# Editing a nanobody against a phasin domain

The starting design is a nanobody set against the helices of a phasin domain-containing protein from Betaproteobacteria. All structures and binding effects described here are computed, and none has been measured.

Target sequence: MSGWIGNSQAPEAVAEEATLSRFLEVGLQPVEARVAALERHGTDWLHTLIEEICEVEPPDAPNPAELAAWWGDLRANYTQWNQHLMQATLTLHEERQAEPISRFIGECPWRPLVDVARDVRAEVADAR

Starting design: QVQLVESGGGLVQAGGSLRLSCAASGFDLSTMNVWWYRQAPGKEREWVAAIDPITNQPWYADSVKGRFTISRDNAKNTVYLQMNSLKPEDTAVYYCNVKRATSPSAKRSYWGQGTQVTVSA

Modelled complex:
Amino acid sequence: MSGWIGNSQAPEAVAEEATLSRFLEVGLQPVEARVAALERHGTDWLHTLIEEICEVEPPDAPNPAELAAWWGDLRANYTQWNQHLMQATLTLHEERQAEPISRFIGECPWRPLVDVARDVRAEVADAR
Amino acid sequence: QVQLVESGGGLVQAGGSLRLSCAASGFDLSTMNVWWYRQAPGKEREWVAAIDPITNQPWYADSVKGRFTISRDNAKNTVYLQMNSLKPEDTAVYYCNVKRATSPSAKRSYWGQGTQVTVSA
């Protein structure tokens, strides 16, 4: 809840808003780019980020290459859950059935996607 | 300031085509889902189309499937809705919507001002 670091004086204050976006973008890059990011920022940076946004366990004591591979796997997992969100949203809109999006909210490990799902469900309820 | 701006609406005859644009400033659409909605006078807002900009997976309401195509141009930070074979029942104000999954702020849902599409018989 208070994991947001909105300090405008810190060198990385601008990057706080874009941290998830960077995770997603760099996660699509070749593994060498992910290794370079881990070397630049340290492995703790990735672990801290993921703990804030996803219910997942990192590998035990990974080397940088293993962590970079895991990052790529996590990125693919995020993409798959986003497709589930879109399918649940379609069912809510077209069939007026909220069970799939409510199930998504209970099952998805990605807090940013769960937050979007809650907003979508609330907006449909309020449109009446 | 975070903004979405729709454009490309207008008056067109049935069977015609229009391309709508949803241009973003203040944030990057390349990692976000974009939804298109429409609302005709006196009717509820209805969902039309959506795109997963990462995988390019498009989604369409049954009423527009086969006629509308959603796409994106990351260089212009813009999502498009190509509307072909337009019918009078497509007449509405069209809105794009983005929910910022990366924002810790209270406001995660952004709407454009809308663009009018009118299809004459």

Residues are numbered sequentially along each chain, not by an antibody scheme. The binder's three loops are CDR1, CDR2 and CDR3.

Binder residues Trp35, Trp47 and Trp59 cover the target helix bearing Met86 and Leu90, while Asn33 and Tyr37 hydrogen-bond to target Asn82 and His93. CDR3 lies along target Pro112 to Glu123, and its Arg100 reaches target Glu17. Each design below is made from, and compared with, the best so far, called the working design. Edits always name binder residues.

## CDR3 and CDR2 across the helices

What does Lys99 to Tyr do? This CDR3 lysine lies against target Val116, Asp119 and Val120 and forms a salt bridge with Glu123.

Result: Predicted affinity rises, and the edit is kept. Tyrosine retains that packing and hydrogen-bonds to target Glu123, and the binder's pose shifts. The ring probably covers the valines better, while its hydroxyl still suits the acid.

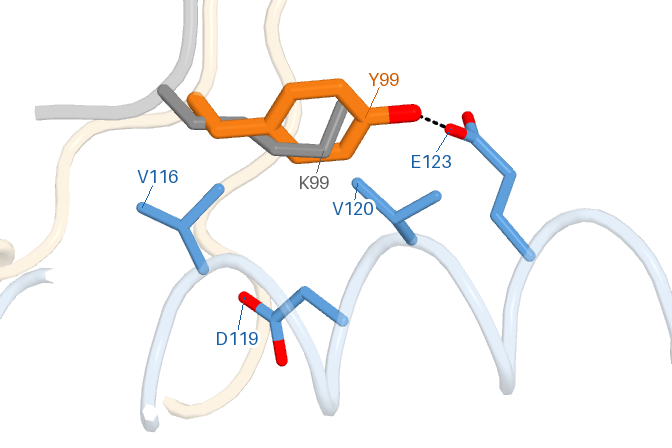
Lys99 to Tyr beside target Val116, Asp119, Val120 and Glu123, with the old side chain gray, the new one orange and target residues blue. These views use one predicted model apiece and draw its polar contacts as dashes; some don't hold up in repeat predictions, and the text doesn't count them.

How do Asp28 to Thr and Ile54 to Asp fare together? Asp28 in CDR1 grazes target Glu17 and Ser21. Ile54 in CDR2 now rests on target Leu24 and Leu28.

Result: Both edits enter the working design, as predicted affinity rises. Asp54 forms a salt bridge with target Arg75 and a hydrogen bond with Thr79, while Thr28 brushes target Glu25. Binder Ser30 and Asp52 gain hydrogen bonds to target Glu25 and Gln83, respectively. The new charge pair may help, as may removing an acid near the target's glutamates.

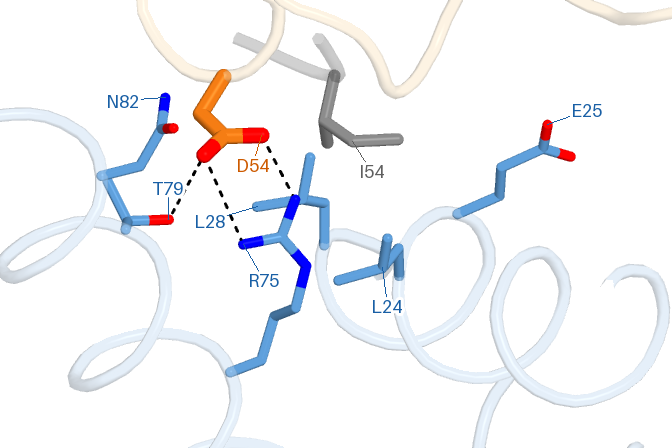
Ile54 to Asp among target Leu24, Leu28, Arg75 and Thr79.

What follows from Asp52 to Ala with Ser105 to Phe? Asp52 holds that bond to target Gln83, while Ser105 in CDR3 has no lasting contact.

Result: Predicted affinity falls sharply. Ala52 only skims target Asn82, and Phe105 finds no steady partner. Binder Thr55 also loses its bond to target Gln83, though binder Gln57 gains one. The disturbed polar network or the exposed ring could be responsible.

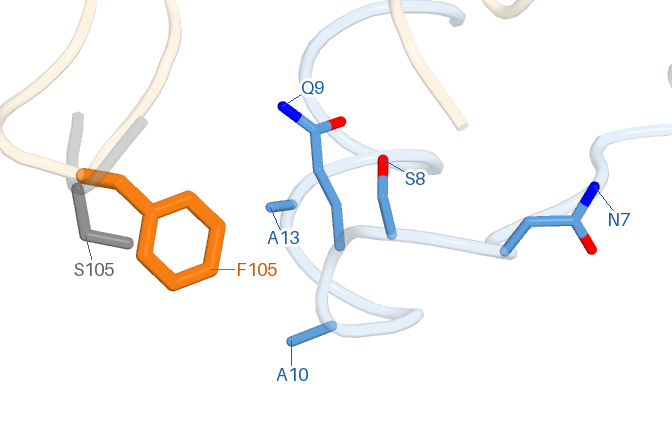
Ser105 to Phe with target Asn7, Ser8, Gln9, Ala10 and Ala13.

What about Ala50 to Ser, Tyr99 to Val and Ser103 to Pro? Ala50 in CDR2 grazes target Met86, Tyr99 spans target Val116 to Glu123, and Ser103 in CDR3 has no steady contact.

Result: There is a large fall in predicted affinity. Val99 no longer reaches target Val120 or Glu123, and binder Trp35 trades target Met86 for Val116. Ser50 and Pro103 make only faint contacts. Valine may be too short here, though proline could also distort the loop.

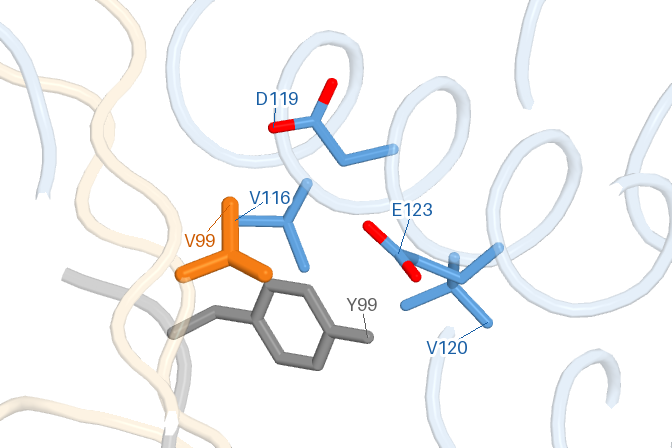
Tyr99 to Val beside target Val116, Asp119, Val120 and Glu123.

How does a design with Asn33 to Gly, Trp59 to Asp and Arg108 to Ser compare? Asn33 in CDR1 bonds to target Asn82 and touches Met86. Trp59 in CDR2 covers target Gln83 and Met86, and Arg108 in CDR3 pairs with target Asp119 and lies against Asp115.

Result: Predicted affinity falls steeply, and the binder cannot be placed reliably. Giving up a hydrogen bond, aromatic packing and a salt bridge at once probably costs too much, but their shares are unknown.

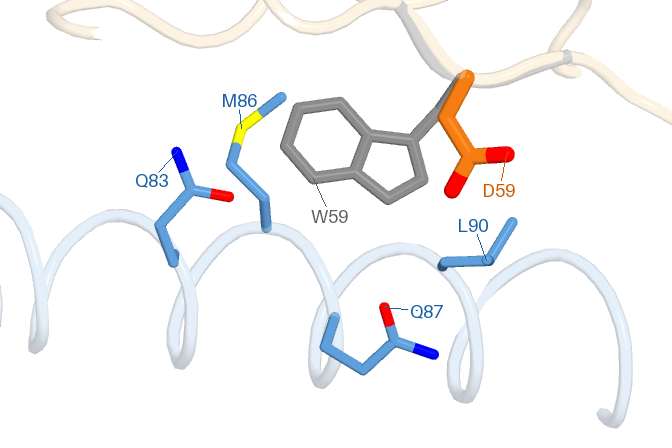
Trp59 to Asp, laid onto the earlier design's pose, with target Gln83, Met86, Gln87 and Leu90.

## Along CDR3

What happens with Ser109 to Tyr? The serine hydrogen-bonds to target Glu123.

Result: This edit alone makes predicted affinity fall a long way. Tyrosine lies against target Asp119, and the bond to Glu123 is gone. Although it also carries a hydroxyl, it is probably too long to put that group where serine does.

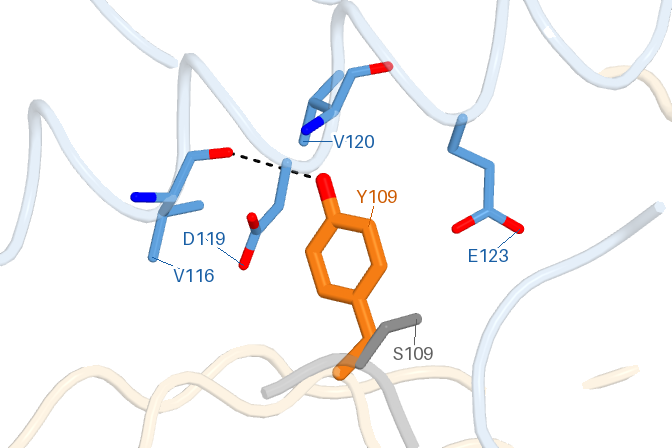
Ser109 to Tyr near target Asp119 and Glu123.

What is the effect of Ala101 to Leu? The alanine sits against target Pro112.

Result: Predicted affinity rises, and Leu101 is carried forward. It reaches target Leu20, so the longer side chain probably buries nonpolar surface that alanine leaves uncovered.

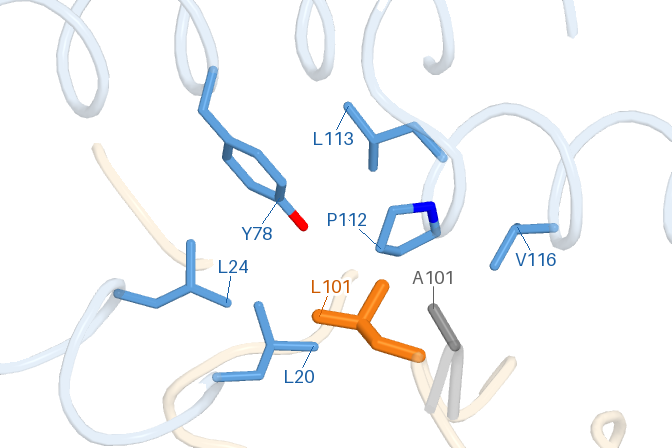
Ala101 to Leu among target Leu20, Leu24, Pro112 and Val116.

How does Gln57 to Gly combine with Thr102 to Ser? Gln57 in CDR2 brushes target Gln83, and Thr102 brushes target Glu17 and Leu20.

Result: Predicted affinity holds level, and neither edit is kept. Gly57 has no steady contact, while Ser102 rests on target Glu17. Binder Asp52 loses its bond to target Gln83, but binder Asn56 now touches Gln83 and bonds to the target's Thr79 backbone, perhaps compensating.

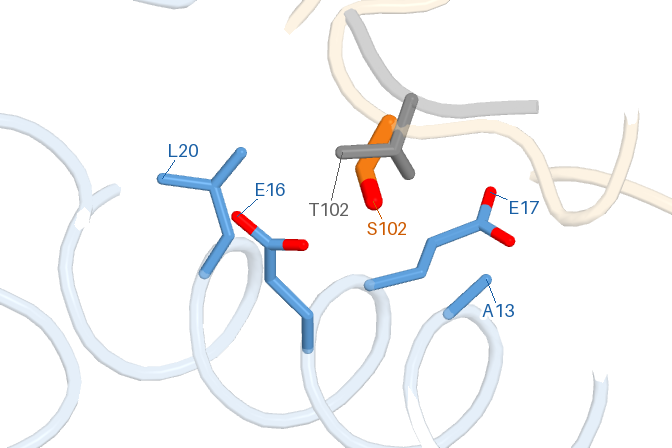
Thr102 to Ser with target Ala13, Glu16, Glu17 and Leu20.

And Thr102 to Ser by itself? The threonine has the same light contacts with target Glu17 and Leu20.

Result: Predicted affinity is again about the same, so Thr102 stays. Serine skims target Ala13, Glu16 and Leu20, suggesting that threonine's methyl group adds little.

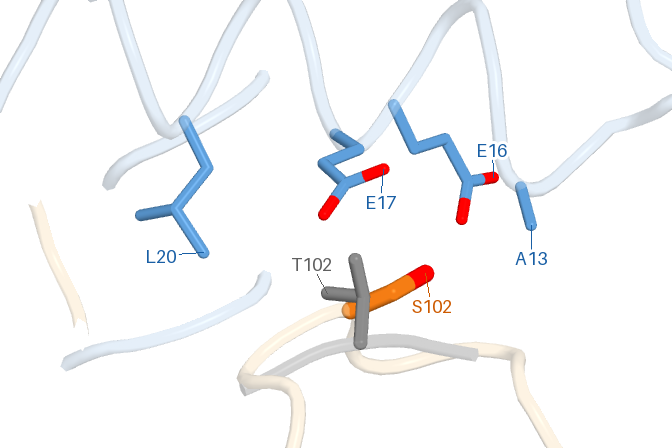
Thr102 to Ser alone, near target Ala13, Glu16, Glu17 and Leu20.

## Around CDR1 and CDR2

What does Thr28 to Tyr bring? The threonine makes only glancing contact with target Glu25.

Result: Predicted affinity hardly moves, and the edit is dropped. The ring finds no lasting partner and probably faces solvent.

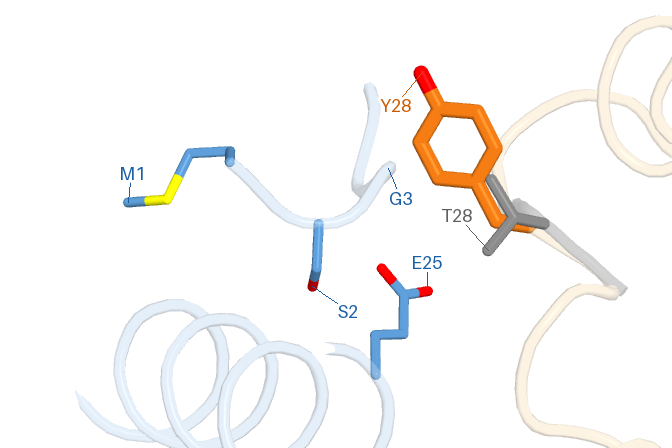
Thr28 to Tyr with target Met1, Ser2, Gly3 and Glu25.

How does Gln57 to His compare? The glutamine just reaches target Gln83.

Result: With predicted affinity steady, Gln57 remains. Histidine touches the same residue just as lightly. Like the glycine design, this suggests a tolerant position.

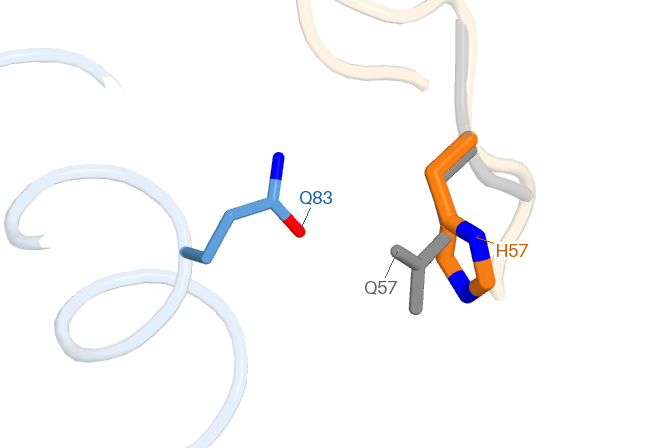
Gln57 to His beside target Gln83.

What comes of Ile51 to Val? This CDR2 isoleucine grazes target Met86.

Result: Predicted affinity is essentially unchanged, and Ile51 stays. Valine makes the same faint contact, so the extra carbon seems unimportant to the interface.

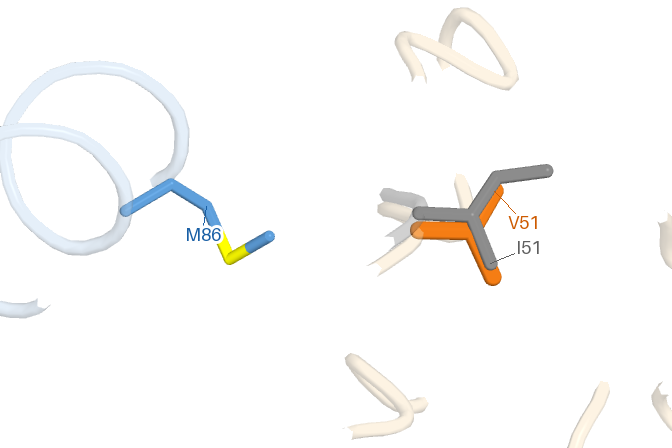
Ile51 to Val beside target Met86.

What do Asp52 to Glu and Pro53 to Ala do together? Asp52 bonds to target Gln83, and Pro53 brushes target Asn82.

Result: Predicted affinity stays level, and neither edit is adopted. Glu52 lies against target Gln83 and Met86 without the hydrogen bond, and Ala53 still brushes Asn82. Binder Ser30 and Leu101 lose their holds on target Glu25 and Leu20, while binder Trp35 gains target His93. New packing may offset these losses. The bond from position 52 appears dispensable, so its loss alone is unlikely to explain the Ala52 design.

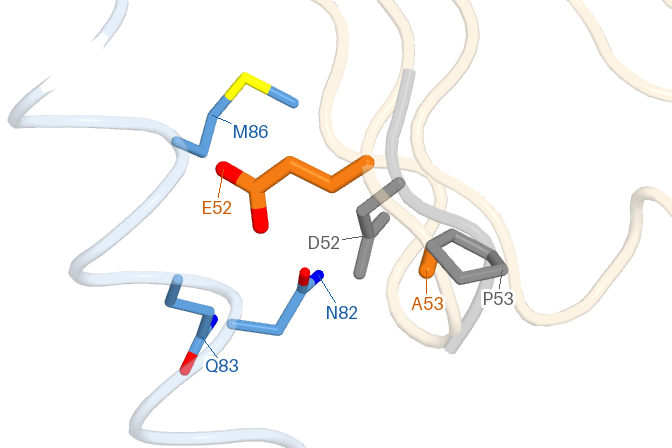
Asp52 to Glu and Pro53 to Ala with target Asn82, Gln83 and Met86.

## The loops facing target Leu24 and Arg75

What happens with Thr31 to Ile, Ala106 to Ser and Ser109 to Asn? Thr31 in CDR1 rests on target Leu24 and Glu25. In CDR3, Ala106 has no steady contact and Ser109 bonds to target Glu123.

Result: Predicted affinity rises, and all three edits join the working design. Ile31 extends the packing to target Leu20 and Ser21, Asn109 keeps the bond to Glu123, and Ser106 stays clear of the target. Binder Trp47 loses contact with target His93, and binder Asp54 loses its bond to target Thr79. Better coverage of the leucines is a plausible cause, though the isoleucine edit is not isolated.

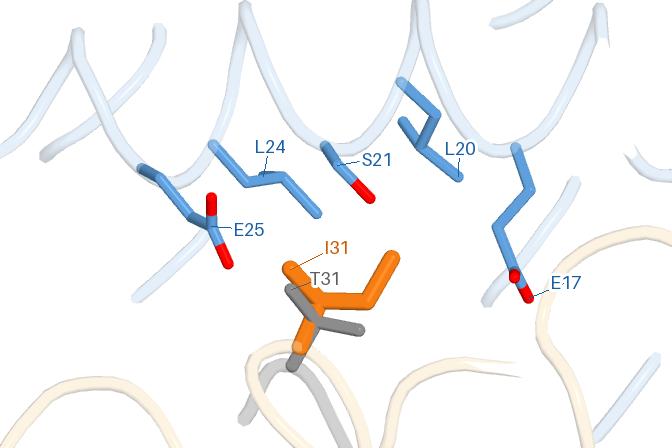
Thr31 to Ile among target Leu20, Ser21, Leu24 and Glu25.

How do Asp54 to Ser and Leu101 to Lys fare? Asp54 pairs with target Arg75 and touches Thr79. Leu101 now sits against both target Leu20 and Pro112.

Result: Predicted affinity falls heavily, and no dependable placement emerges. Serine cannot form the salt bridge, and lysine would bring a charge into a nonpolar patch. Either or both could account for the fall.

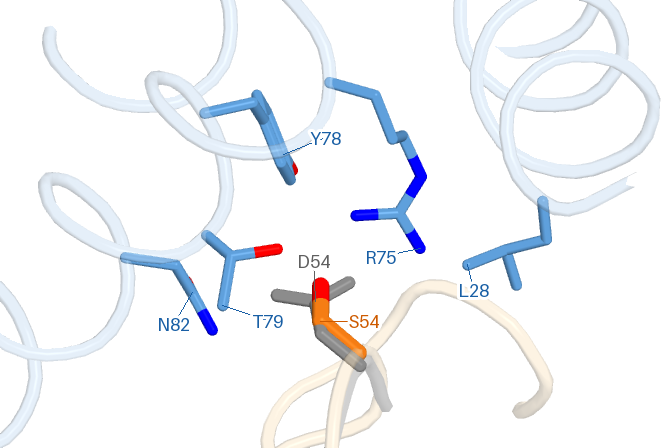
Asp54 to Ser with target Arg75, Tyr78, Thr79 and Asn82.

What about Ser30 to Tyr with Thr55 to Ile? Ser30 in CDR1 bonds to target Glu25, and Thr55 in CDR2 skims target Thr79 and Gln83.

Result: Predicted affinity shows no clear change, so the working design stands. Tyr30 lies on target Glu25 and Ile55 on target Gln83. Binder Thr28 gains a bond to target Glu17, and binder Trp35 reaches target His93. These contacts may balance the lost serine bond.

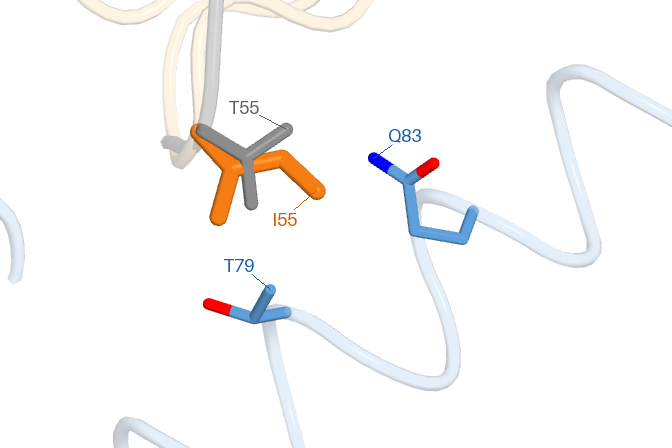
Thr55 to Ile beside target Thr79 and Gln83.

What follows from Ser30 to Thr, Asp54 to Tyr and Arg100 to Asn? Ser30 bonds to target Glu25, while Asp54 and Arg100 form salt bridges with target Arg75 and Glu17, respectively.

Result: Predicted affinity falls, and the edits are dropped. Tyr54 spreads over target Leu24, Arg75, Tyr78 and Asn82, Thr30 touches target Glu25 without bonding, and Asn100 has no steady partner. Binder Ile31 and Leu101 also lose some packing. The added contacts probably fail to repay the missing salt bridges.

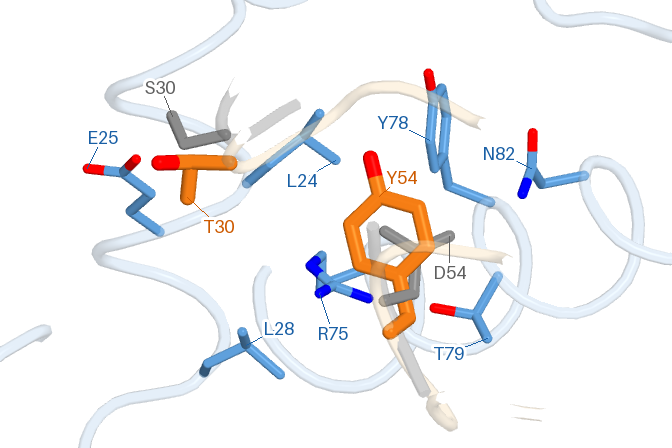
Asp54 to Tyr and Ser30 to Thr with target Leu24, Glu25, Arg75, Tyr78 and Asn82.

## What this target wants from a binder

The best design overall carries Asp28 to Thr, Thr31 to Ile, Ile54 to Asp, Lys99 to Tyr, Ala101 to Leu, Ala106 to Ser and Ser109 to Asn. Its predicted affinity is far above the starting design's, and its interface is modelled with confidence.

Final design: QVQLVESGGGLVQAGGSLRLSCAASGFTLSIMNVWWYRQAPGKEREWVAAIDPDTNQPWYADSVKGRFTISRDNAKNTVYLQMNSLKPEDTAVYYCNVYRLTSPSSKRNYWGQGTQVTVSA

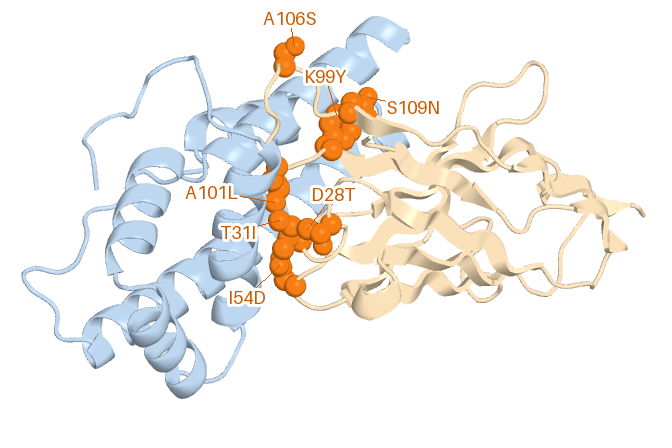
The final complex, with the target pale blue, the binder pale orange and side chains that differ from the start as orange spheres.

The predictions favor an aromatic ring at binder position 99 over target Val116 and Val120, and leucine at 101 against target Leu20 and Pro112. Single edits support both. Isoleucine at 31 appears to suit the neighboring target Leu20 and Leu24. Binder Trp35, Trp47 and Trp59 cover the central helix around target Met86 and Leu90, with binder Asn33 and Tyr37 supplying hydrogen bonds.

Around this packing, the favored designs match charges: binder Asp54 with target Arg75, binder Arg100 with target Glu17, and binder Arg108 with target Asp115 and Asp119. The evidence for these pairs comes only from combined edits. Position 109 suits a small polar side chain that can bond to target Glu123, while 28, 51, 57 and 102 tolerate the replacements tried.

The predictions argue most directly against a bulky ring at 109. Less directly, they argue against a short side chain at 99, a charge at 101, and stripping away the central packing or the salt bridges around it.